Researcher: The target is acylphosphatase from a Chloroflexota bacterium: MANAAGVAGPVSAERLTVRVAGRVQGVGFRWWVRRQADRLGVVGWVMNADDERSIEVVAEGSATALTELEQLLHAGPPGAMVESVEAHRGPPSGEFDRFGIMRP

The starting antibody Fv is: VH: EVQLVQSGAEVKKPGSSVKVSCKASGYTFTDVYMHWVRQAPGQGLEWIGEIIPSDGVPNYNQKFKDRATLTVDKSTSTAYMELSSLRSEDTAVYYCARVNSKSQDPGVFGIWGQGTLVTVSS VL: DIQMTQSPSSVSASVGDRVTITCKASQGIYDWLAWYQQKPGKSPKLLIYATGKLASGVPSRFSDSGSGTDFTLTISSLQPEDFATYFCQQSDDMPLTFGGGTKVEIK

Backbone model:
């Protein structure tokens, strides 16, 4: 059950935190992630990391949806070159009501 | 106060190029996406592309990819849009626009420059 | 490319009228839709983003609704300063695309 900040309760939901490194900035990666998250019913955010070569993703949703998102992140959109994916799972915060693209 | 101030109107001949400037003030130029949009007389709006000044890497509407060049000069907080091989149908007002920071959506334009009229005629 | 179709192309209305403008996307865009107001000779001004979120300083007589493909902008009580052209814009996928505009004329 979502709270006032749009936070989902722990009903079959998980949290995925990912750092994707490689040629992943400037290739439409963040827009592509938002499209995948919307299709999968996943909420959270994506942003470019300050290191100019990584993106960060925080996602909450069903374990199945998050597994598919993680697999998609290993491939990336056309034009990207994914060199590494560091992913962690944990309990959801439930703080999200959509999948956003955060800060430049 | 956030402002985007564009260079003045230009009259160009077909086949030439134009470079429009957009000087930003009132915010950290390197942190926020800059977009370019055009509007032909009496027509709707058409997105040209985007650039984030920190890495200087643009992303273009495929329609313009072969003719448009988006760049930034971080030292002057100025973005540029250059359009080459001009045709009469490129006659339009060209706008720079900055993302609305509260939207969490780099495709939503909260602050717009005043526009630069580019007229292409023989 | 996602095509955005606005209707009507123009409307004439009196001060105080309720005005409704529709915008239809050629595919689902969830709620990634914004509305802009543009007065003659001026740059566009953001009114609403992410369907339902009013931009700073926008009067509460402006609202929108919709999701998926069908969206509506409503001006609940038209004021003289609302004479303008209104554009919808999707931000779901690149290239970003705009509707063709709706000109609101005050009788």

Which site are we considering?

Modeller: It spans the target's Gln25 to Gly28 loop, helical residues Arg30, Trp31, Arg34, Arg35 and Asp38, nearby Asn48 and Glu52, and the Arg98 to Arg103 loop. All structures and binding outcomes here are computed, not measured. Antibody residues carry VH or VL and are numbered sequentially along each chain; unlabelled residues are the target's.

Researcher: The starting design has no reliable pose, so VL Tyr30 has no assignable partner. Does VL Tyr30Lys tighten or loosen the modelled complex?

Modeller: It tightens the modelled complex and becomes the reference, the best design so far, on which new variants are built and judged. The lysine lies against Asp38 and forms a salt bridge, which probably helps anchor the antibody.

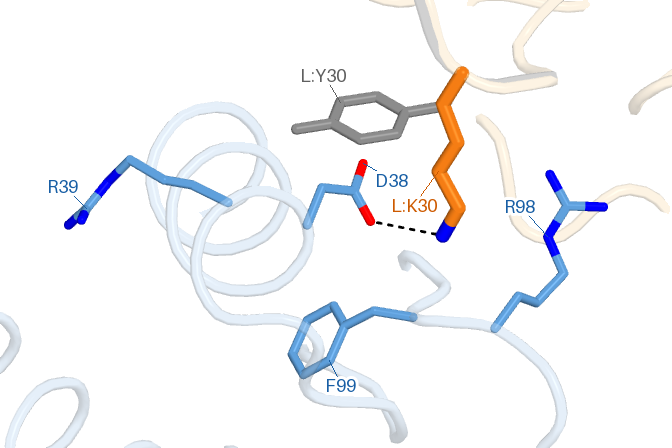
VL Tyr30Lys near Asp38 and Arg98, with the old side chain gray, the new orange and target residues blue. Each close-up shows one of several predicted models, with close polar atoms joined by dashes; a bond that most other predictions lack is treated as absent in the text.

Researcher: VH Tyr33 packs and hydrogen-bonds with Arg30, VH Val99 rests on Pro104, and VH Ser101 has no steady partner. How does VH Tyr33Glu, Val99Pro and Ser101Glu together rank against the reference?

Modeller: The variant is predicted to bind more strongly, and all three swaps are kept. VH Glu33 forms a salt bridge with Arg30, while the other two brush Arg103. Added negative charge plausibly suits these arginines, though no swap is isolated.

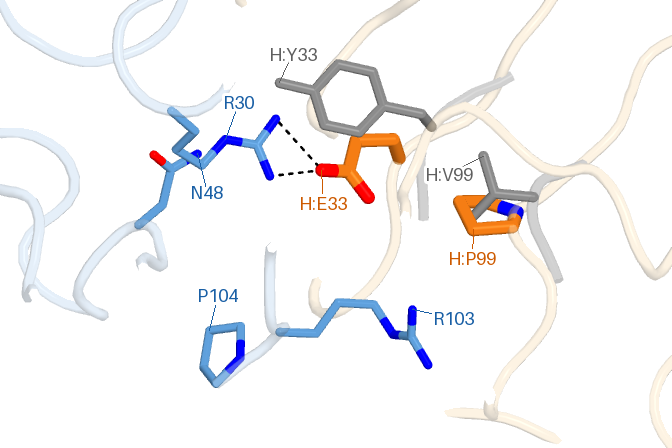
VH Tyr33Glu and Val99Pro near Arg30, Arg103 and Pro104.

Researcher: VH Glu33 pairs with Arg30, and VH Pro106 sits against Trp31 and Ile101. Are VH Glu33Lys and Pro106Thr tolerated without losing affinity?

Modeller: No, predicted affinity falls sharply, and no reliable pose remains. Lysine probably repels Arg30, and threonine may fit the hydrophobic patch less well than proline's ring.

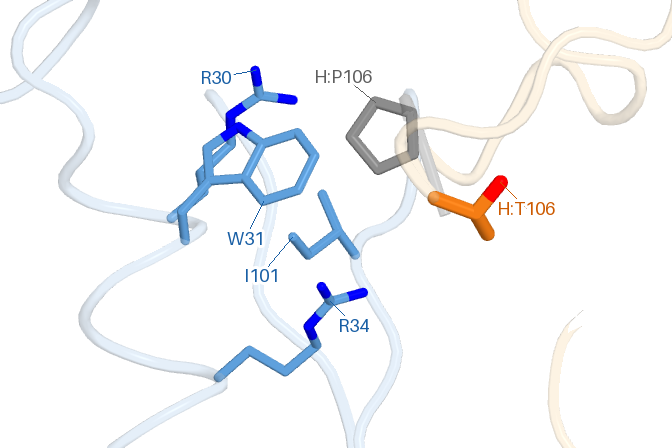
VH Pro106Thr overlaid on the reference pose, near Trp31 and Ile101.

Researcher: Next to that proline, VH Gly107 grazes Trp31. VL Trp32 lies against Arg34 and Arg98 and hydrogen-bonds to Asp38. Are VH Pro106Phe, VH Gly107Ile and VL Trp32Asp likely to hurt?

Modeller: Yes, they are predicted to hurt badly, leaving the placement uncertain. The larger VH side chains may crowd their loop, while aspartate gives up tryptophan's broad surface and could repel Asp38.

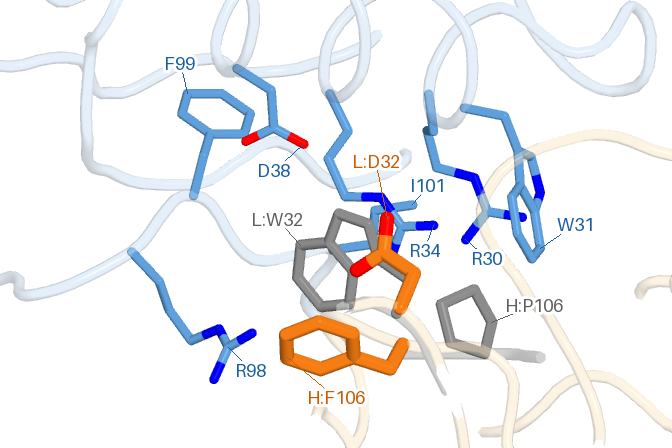
VL Trp32Asp and VH Pro106Phe overlaid on the reference pose, near Trp31, Arg34 and Asp38.

Researcher: VL Lys30 has its salt bridge to Asp38, and VL Asp93 has one to Arg35. With VL Lys30Leu and Asp93Ser, is binding tightened or loosened?

Modeller: Greatly loosened in the prediction, with no dependable pose. Neither neutral replacement can keep its charge pair, which likely explains the loss.

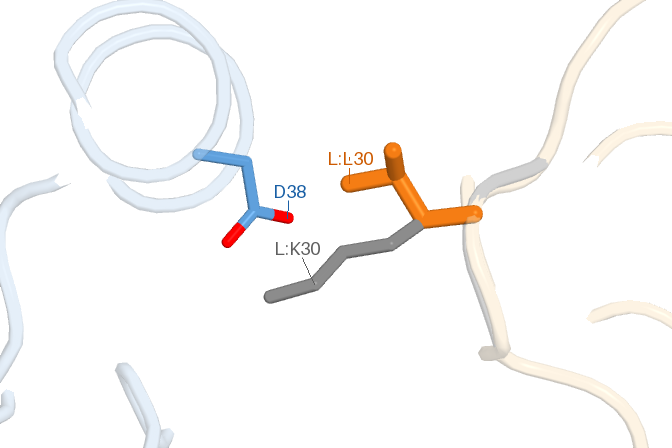
VL Lys30Leu overlaid on the reference pose, beside Asp38.

Researcher: VH Glu33 pairs with Arg30, and VH Pro99 brushes Arg103. Do the reversions VH Glu33Tyr and Pro99Val tighten or loosen the complex?

Modeller: They loosen the modelled complex. Tyrosine packs and hydrogen-bonds with Arg30 and makes a backbone hydrogen bond with Pro104, which valine also contacts. These apparently cannot replace the salt bridge, the proline's rigidity, or both.

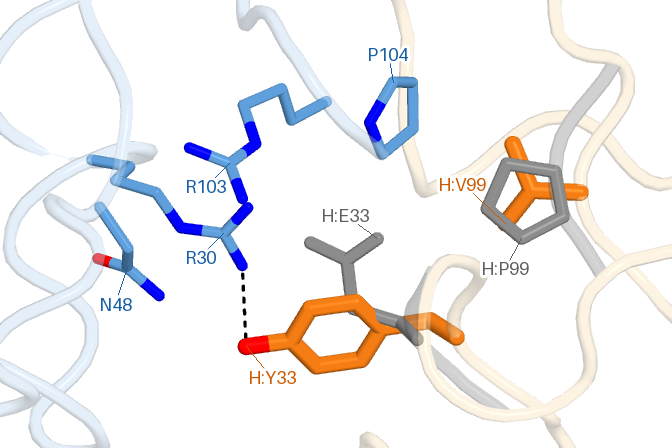
VH Glu33Tyr and Pro99Val near Arg30 and Pro104.

Researcher: VH Gly107 skims Trp31, while VL Trp32 contacts Arg34, Asp38 and Arg98. Which binds more strongly, VH Gly107Gln with VL Trp32Phe, or the reference?

Modeller: The reference, by a wide predicted margin; the variant has no settled pose. Phenylalanine lacks tryptophan's hydrogen-bond donor for Asp38, and the VH loop may need glycine's small size. Either could be responsible.

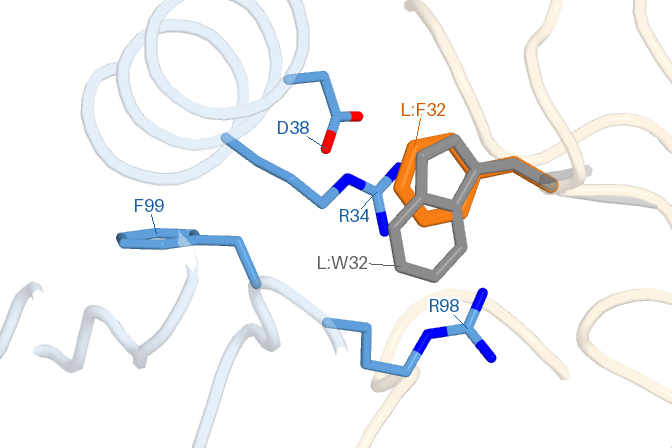
VL Trp32Phe overlaid on the reference pose, near Arg34, Asp38 and Arg98.

Researcher: VH Asp105 forms a salt bridge with Arg34, and VL Met94 rests on Trp31, which VH Gly107 grazes. Are VH Asp105Trp, VH Gly107Ile and VL Met94Tyr tolerated?

Modeller: No, computed affinity drops steeply, and the antibody cannot be placed reliably. Losing a salt bridge while adding bulk around Trp31 is a plausible cause.

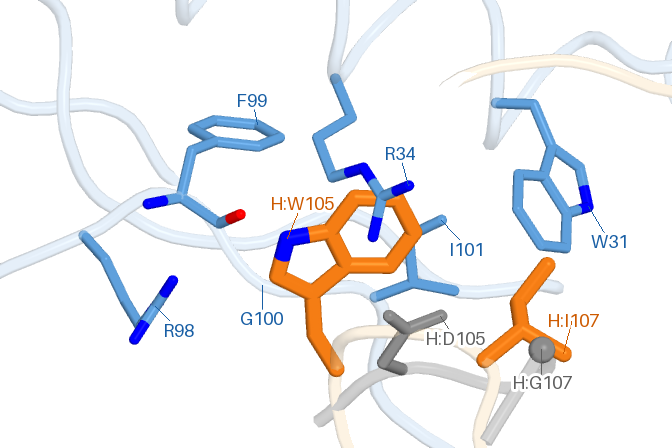
VH Asp105Trp and Gly107Ile overlaid on the reference pose, near Trp31 and Arg34.

Researcher: VH Val32 lies against Arg103, VL Lys30 pairs with Asp38, and VL Ala50 just reaches Arg98. Would VH Val32Met, VL Lys30Glu and VL Ala50Gly hurt?

Modeller: Yes, severely, according to the model, and no clear pose emerges. Glutamate facing Asp38 would turn attraction into repulsion, although the other swaps may contribute.

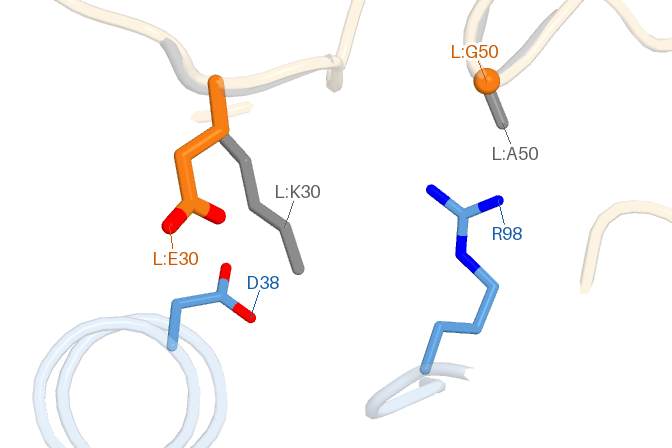
VL Lys30Glu and Ala50Gly overlaid on the reference pose, near Asp38 and Arg98.

Researcher: VH Val32 contacts Arg103, and VL Met94 contacts Trp31. With VH Val32Glu and VL Met94Tyr, is binding tightened or loosened?

Modeller: Much loosened, by the look of the prediction. Glutamate gains a salt bridge to Arg103 and tyrosine still meets Trp31, but VL Leu96 loses its contact with Trp31. The bulky tyrosine may disturb packing there.

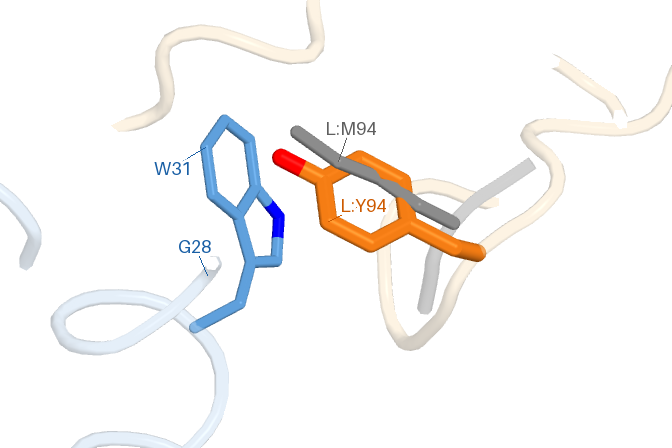
VL Met94Tyr near Gly28 and Trp31.

Researcher: VL Lys30 pairs with Asp38, and VL Ser91 hydrogen-bonds through its backbone to Arg34. Do VL Lys30Asn and Ser91Tyr tighten or loosen the complex?

Modeller: They greatly loosen the modelled complex. Tyrosine keeps the backbone bond and reaches Trp31, and VL Asp92 gains a salt bridge to Arg35. However, asparagine offers Asp38 only a hydrogen bond, and VH Gln104 leaves Met102. Those losses seem to outweigh the gains.

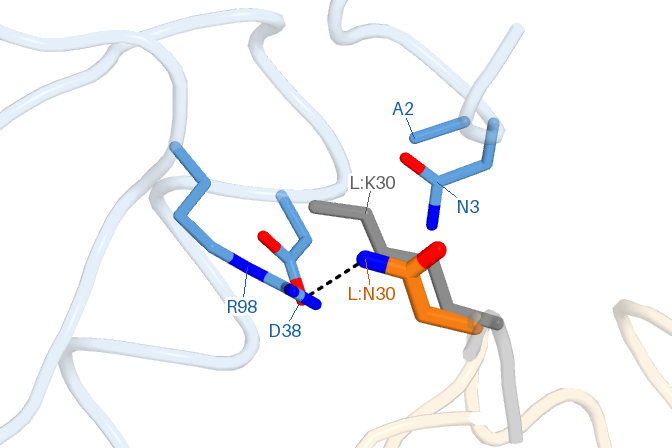
VL Lys30Asn near Asp38 and Arg98.

Researcher: VH Pro58 brushes Gly26, and VL Met94 rests on Trp31. How does VH Pro58Thr with VL Met94Ile rank against the reference?

Modeller: The variant appears stronger in the model and becomes the reference. Threonine still only brushes Gly26, while isoleucine meets both Gly28 and Trp31. VH Val57 now contacts Gln25, VH Asn59 hydrogen-bonds to Gly28's backbone, and VH Ser103's backbone bonds to Arg103. Together the swaps may let the loops settle closer.

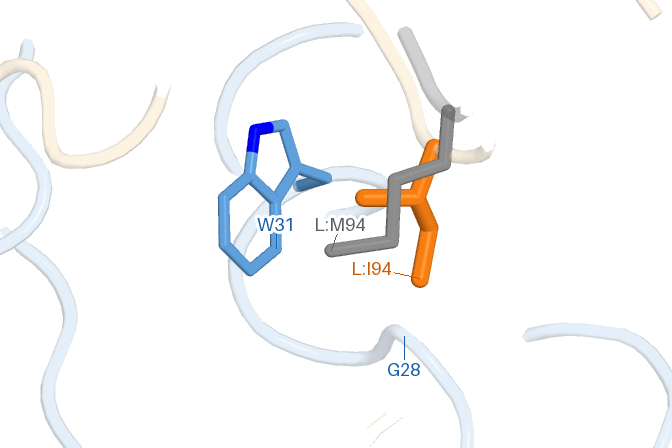
VL Met94Ile near Gly28 and Trp31.

Researcher: VH Asp55 lightly touches Gln25, Ala49 and Glu52, and VH Val57 lies against Gln25. Are VH Asp55Ser and Val57Thr tolerated?

Modeller: Yes, predicted affinity even improves, so both carry forward. Serine rests against Glu52, probably easing repulsion between two acids. Threonine, shaped much like valine, keeps the Gln25 packing and adds a hydrogen bond.

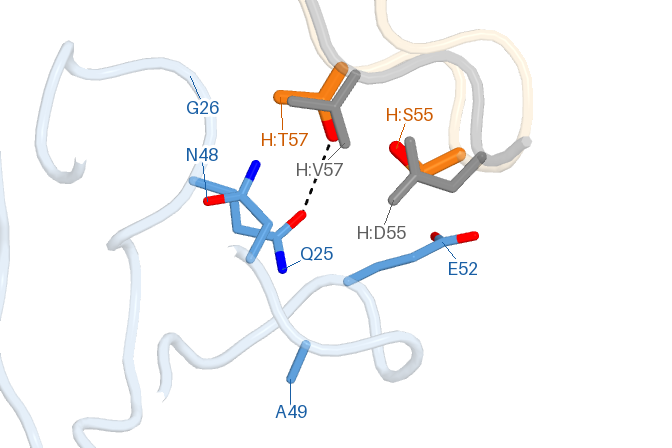
VH Asp55Ser and Val57Thr near Gln25 and Glu52.

Researcher: VH Val32 now grazes Arg103, VH Pro106 sits against Trp31 and Ile101, and VL Lys53 lies near the similarly charged Arg98. Are VH Val32Thr, VH Pro106Tyr and VL Lys53Asn likely to hurt?

Modeller: Yes, the expected loss is large, and the pose changes. Threonine and asparagine find no steady partners, while tyrosine only skims Val27, Gly28 and Trp31. Losing the proline's fit may outweigh any relief of repulsion.

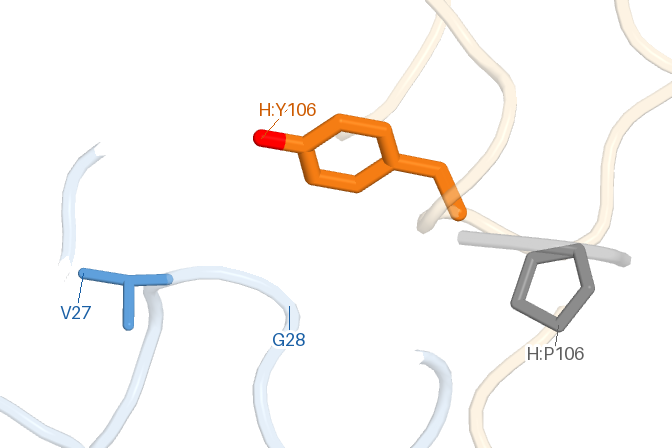
VH Pro106Tyr near Val27 and Gly28, with the reference antibody overlaid on the variant's pose.

Researcher: VH Thr58 brushes Gly26, VH Asn100 brushes Arg103, and VH Glu101 makes a backbone hydrogen bond to Arg103. With VH Thr58Ile, Asn100Asp and Glu101Asp, is binding tightened or loosened?

Modeller: Loosened, in the prediction. Isoleucine still grazes Gly26, and VH Asp100 has no steady partner. Arg103 pairs with VH Asp101 and meets VH Val32, but lies near VH Arg98 and loses its bonds to VH Glu33 and VH Ser103. The bridge from VL Asp92 to Arg35 also goes. The new pairing seems to displace a better network.

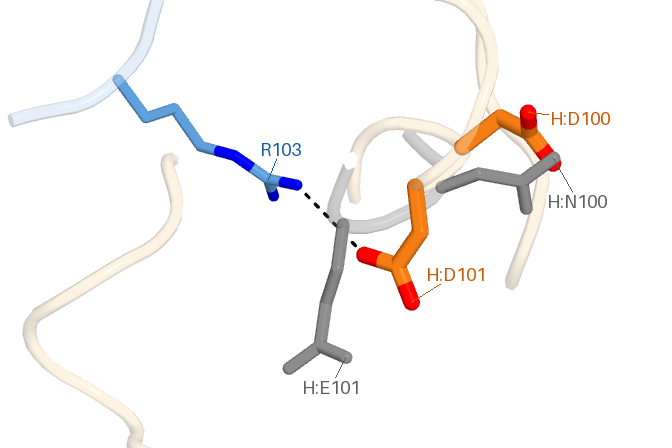
VH Asn100Asp and Glu101Asp near Arg103.

Researcher: VH Ile52 lightly contacts Arg30 and Asn48, and VH Pro99 grazes Arg103. Do VH Ile52Asp and Pro99Val tighten or loosen the complex?

Modeller: They loosen the modelled complex. Valine makes no lasting contact. Arg103 pairs with the new aspartate and bonds to the backbones of VH Thr30 and VH Asp31 instead of VH Ser103, while VL Asp92 again loses its Arg35 bridge. These mixed changes do not clearly explain the result.

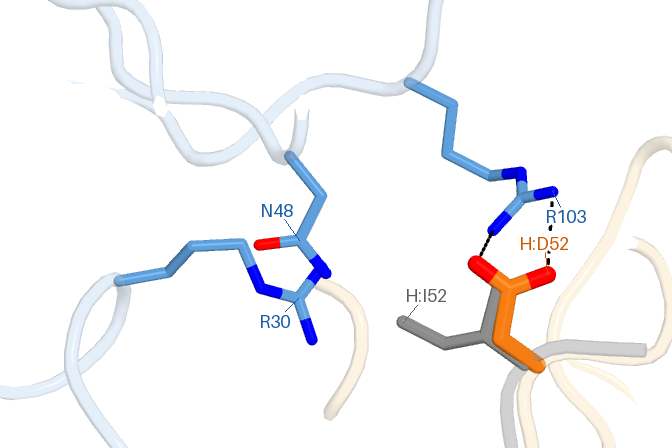
VH Ile52Asp near Arg30, Asn48 and Arg103.

Researcher: VH Glu33 bridges Arg30 and Arg103, VH Ser55 rests on Glu52, and VH Thr58 brushes Gly26. Which binds more strongly, the reference or a variant with VH Glu33Tyr, Ser55Asp and Thr58Pro?

Modeller: The reference is predicted to bind far more strongly. Tyrosine hydrogen-bonds to Arg30 and Asn48 and packs against Arg30 and Pro104, but cannot form salt bridges. Aspartate sits against Glu52, and proline still grazes Gly26. VH Asn59 loses its bonds to Val27 and Gly28, as does VH Ser103 to Arg103. Poorer charge matching and lost hydrogen bonds probably combine.

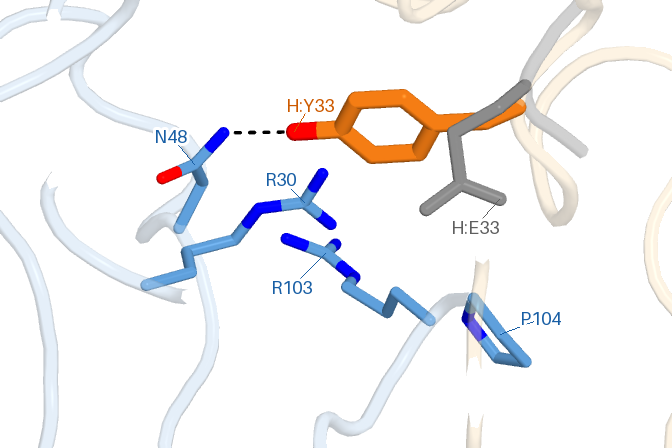
VH Glu33Tyr near Arg30, Asn48, Arg103 and Pro104.

Researcher: Which design is best overall?

Modeller: The one carrying VH Tyr33Glu, Asp55Ser, Val57Thr, Pro58Thr, Val99Pro and Ser101Glu, plus VL Tyr30Lys and Met94Ile. It has a confidently modelled interface and far better predicted binding than the start. Its sequence is: VH: EVQLVQSGAEVKKPGSSVKVSCKASGYTFTDVEMHWVRQAPGQGLEWIGEIIPSSGTTNYNQKFKDRATLTVDKSTSTAYMELSSLRSEDTAVYYCARPNEKSQDPGVFGIWGQGTLVTVSS VL: DIQMTQSPSSVSASVGDRVTITCKASQGIKDWLAWYQQKPGKSPKLLIYATGKLASGVPSRFSDSGSGTDFTLTISSLQPEDFATYFCQQSDDIPLTFGGGTKVEIK

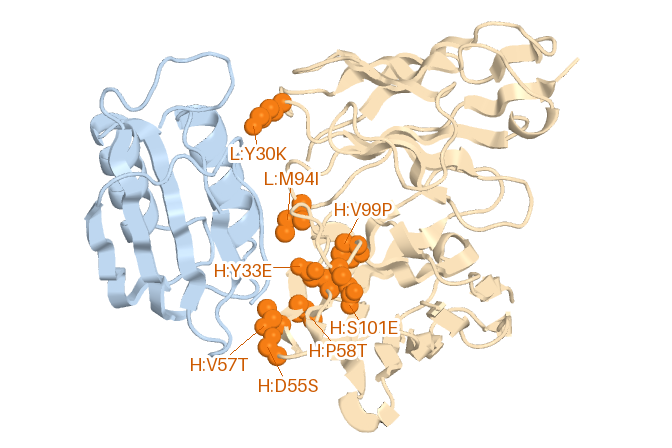
The final complex, with the target pale blue, the antibody pale orange and side chains differing from the start as orange spheres.

Researcher: What does this target want from a binder?

Modeller: The predictions favor well-placed acids facing its arginines: VH Glu33 for Arg30 and Arg103, VH Glu50 for Arg30, VH Asp105 for Arg34, VL Asp92 and VL Asp93 for Arg35, and VL Asp31 for Arg98. Asp38 is best served by a positive partner, VL Lys30.

Around Trp31 they favor compact residues, VH Pro106, VH Gly107 and VL Ile94, with the broad ring of VL Trp32 against Arg34 and Arg98. Small, neutral polar side chains, VH Ser55, VH Thr57 and VH Asn59, suit Glu52 and the Gln25 loop, while VH Gln104 bonds backbone to backbone with Ile101.

They disfavor removing or reversing established charge pairs, adding bulk around Trp31, replacing VL Trp32, and adding further acids around Arg103. Most swaps come in groups, so these individual preferences remain inferences, but a new salt bridge seems of little value when it costs existing contacts.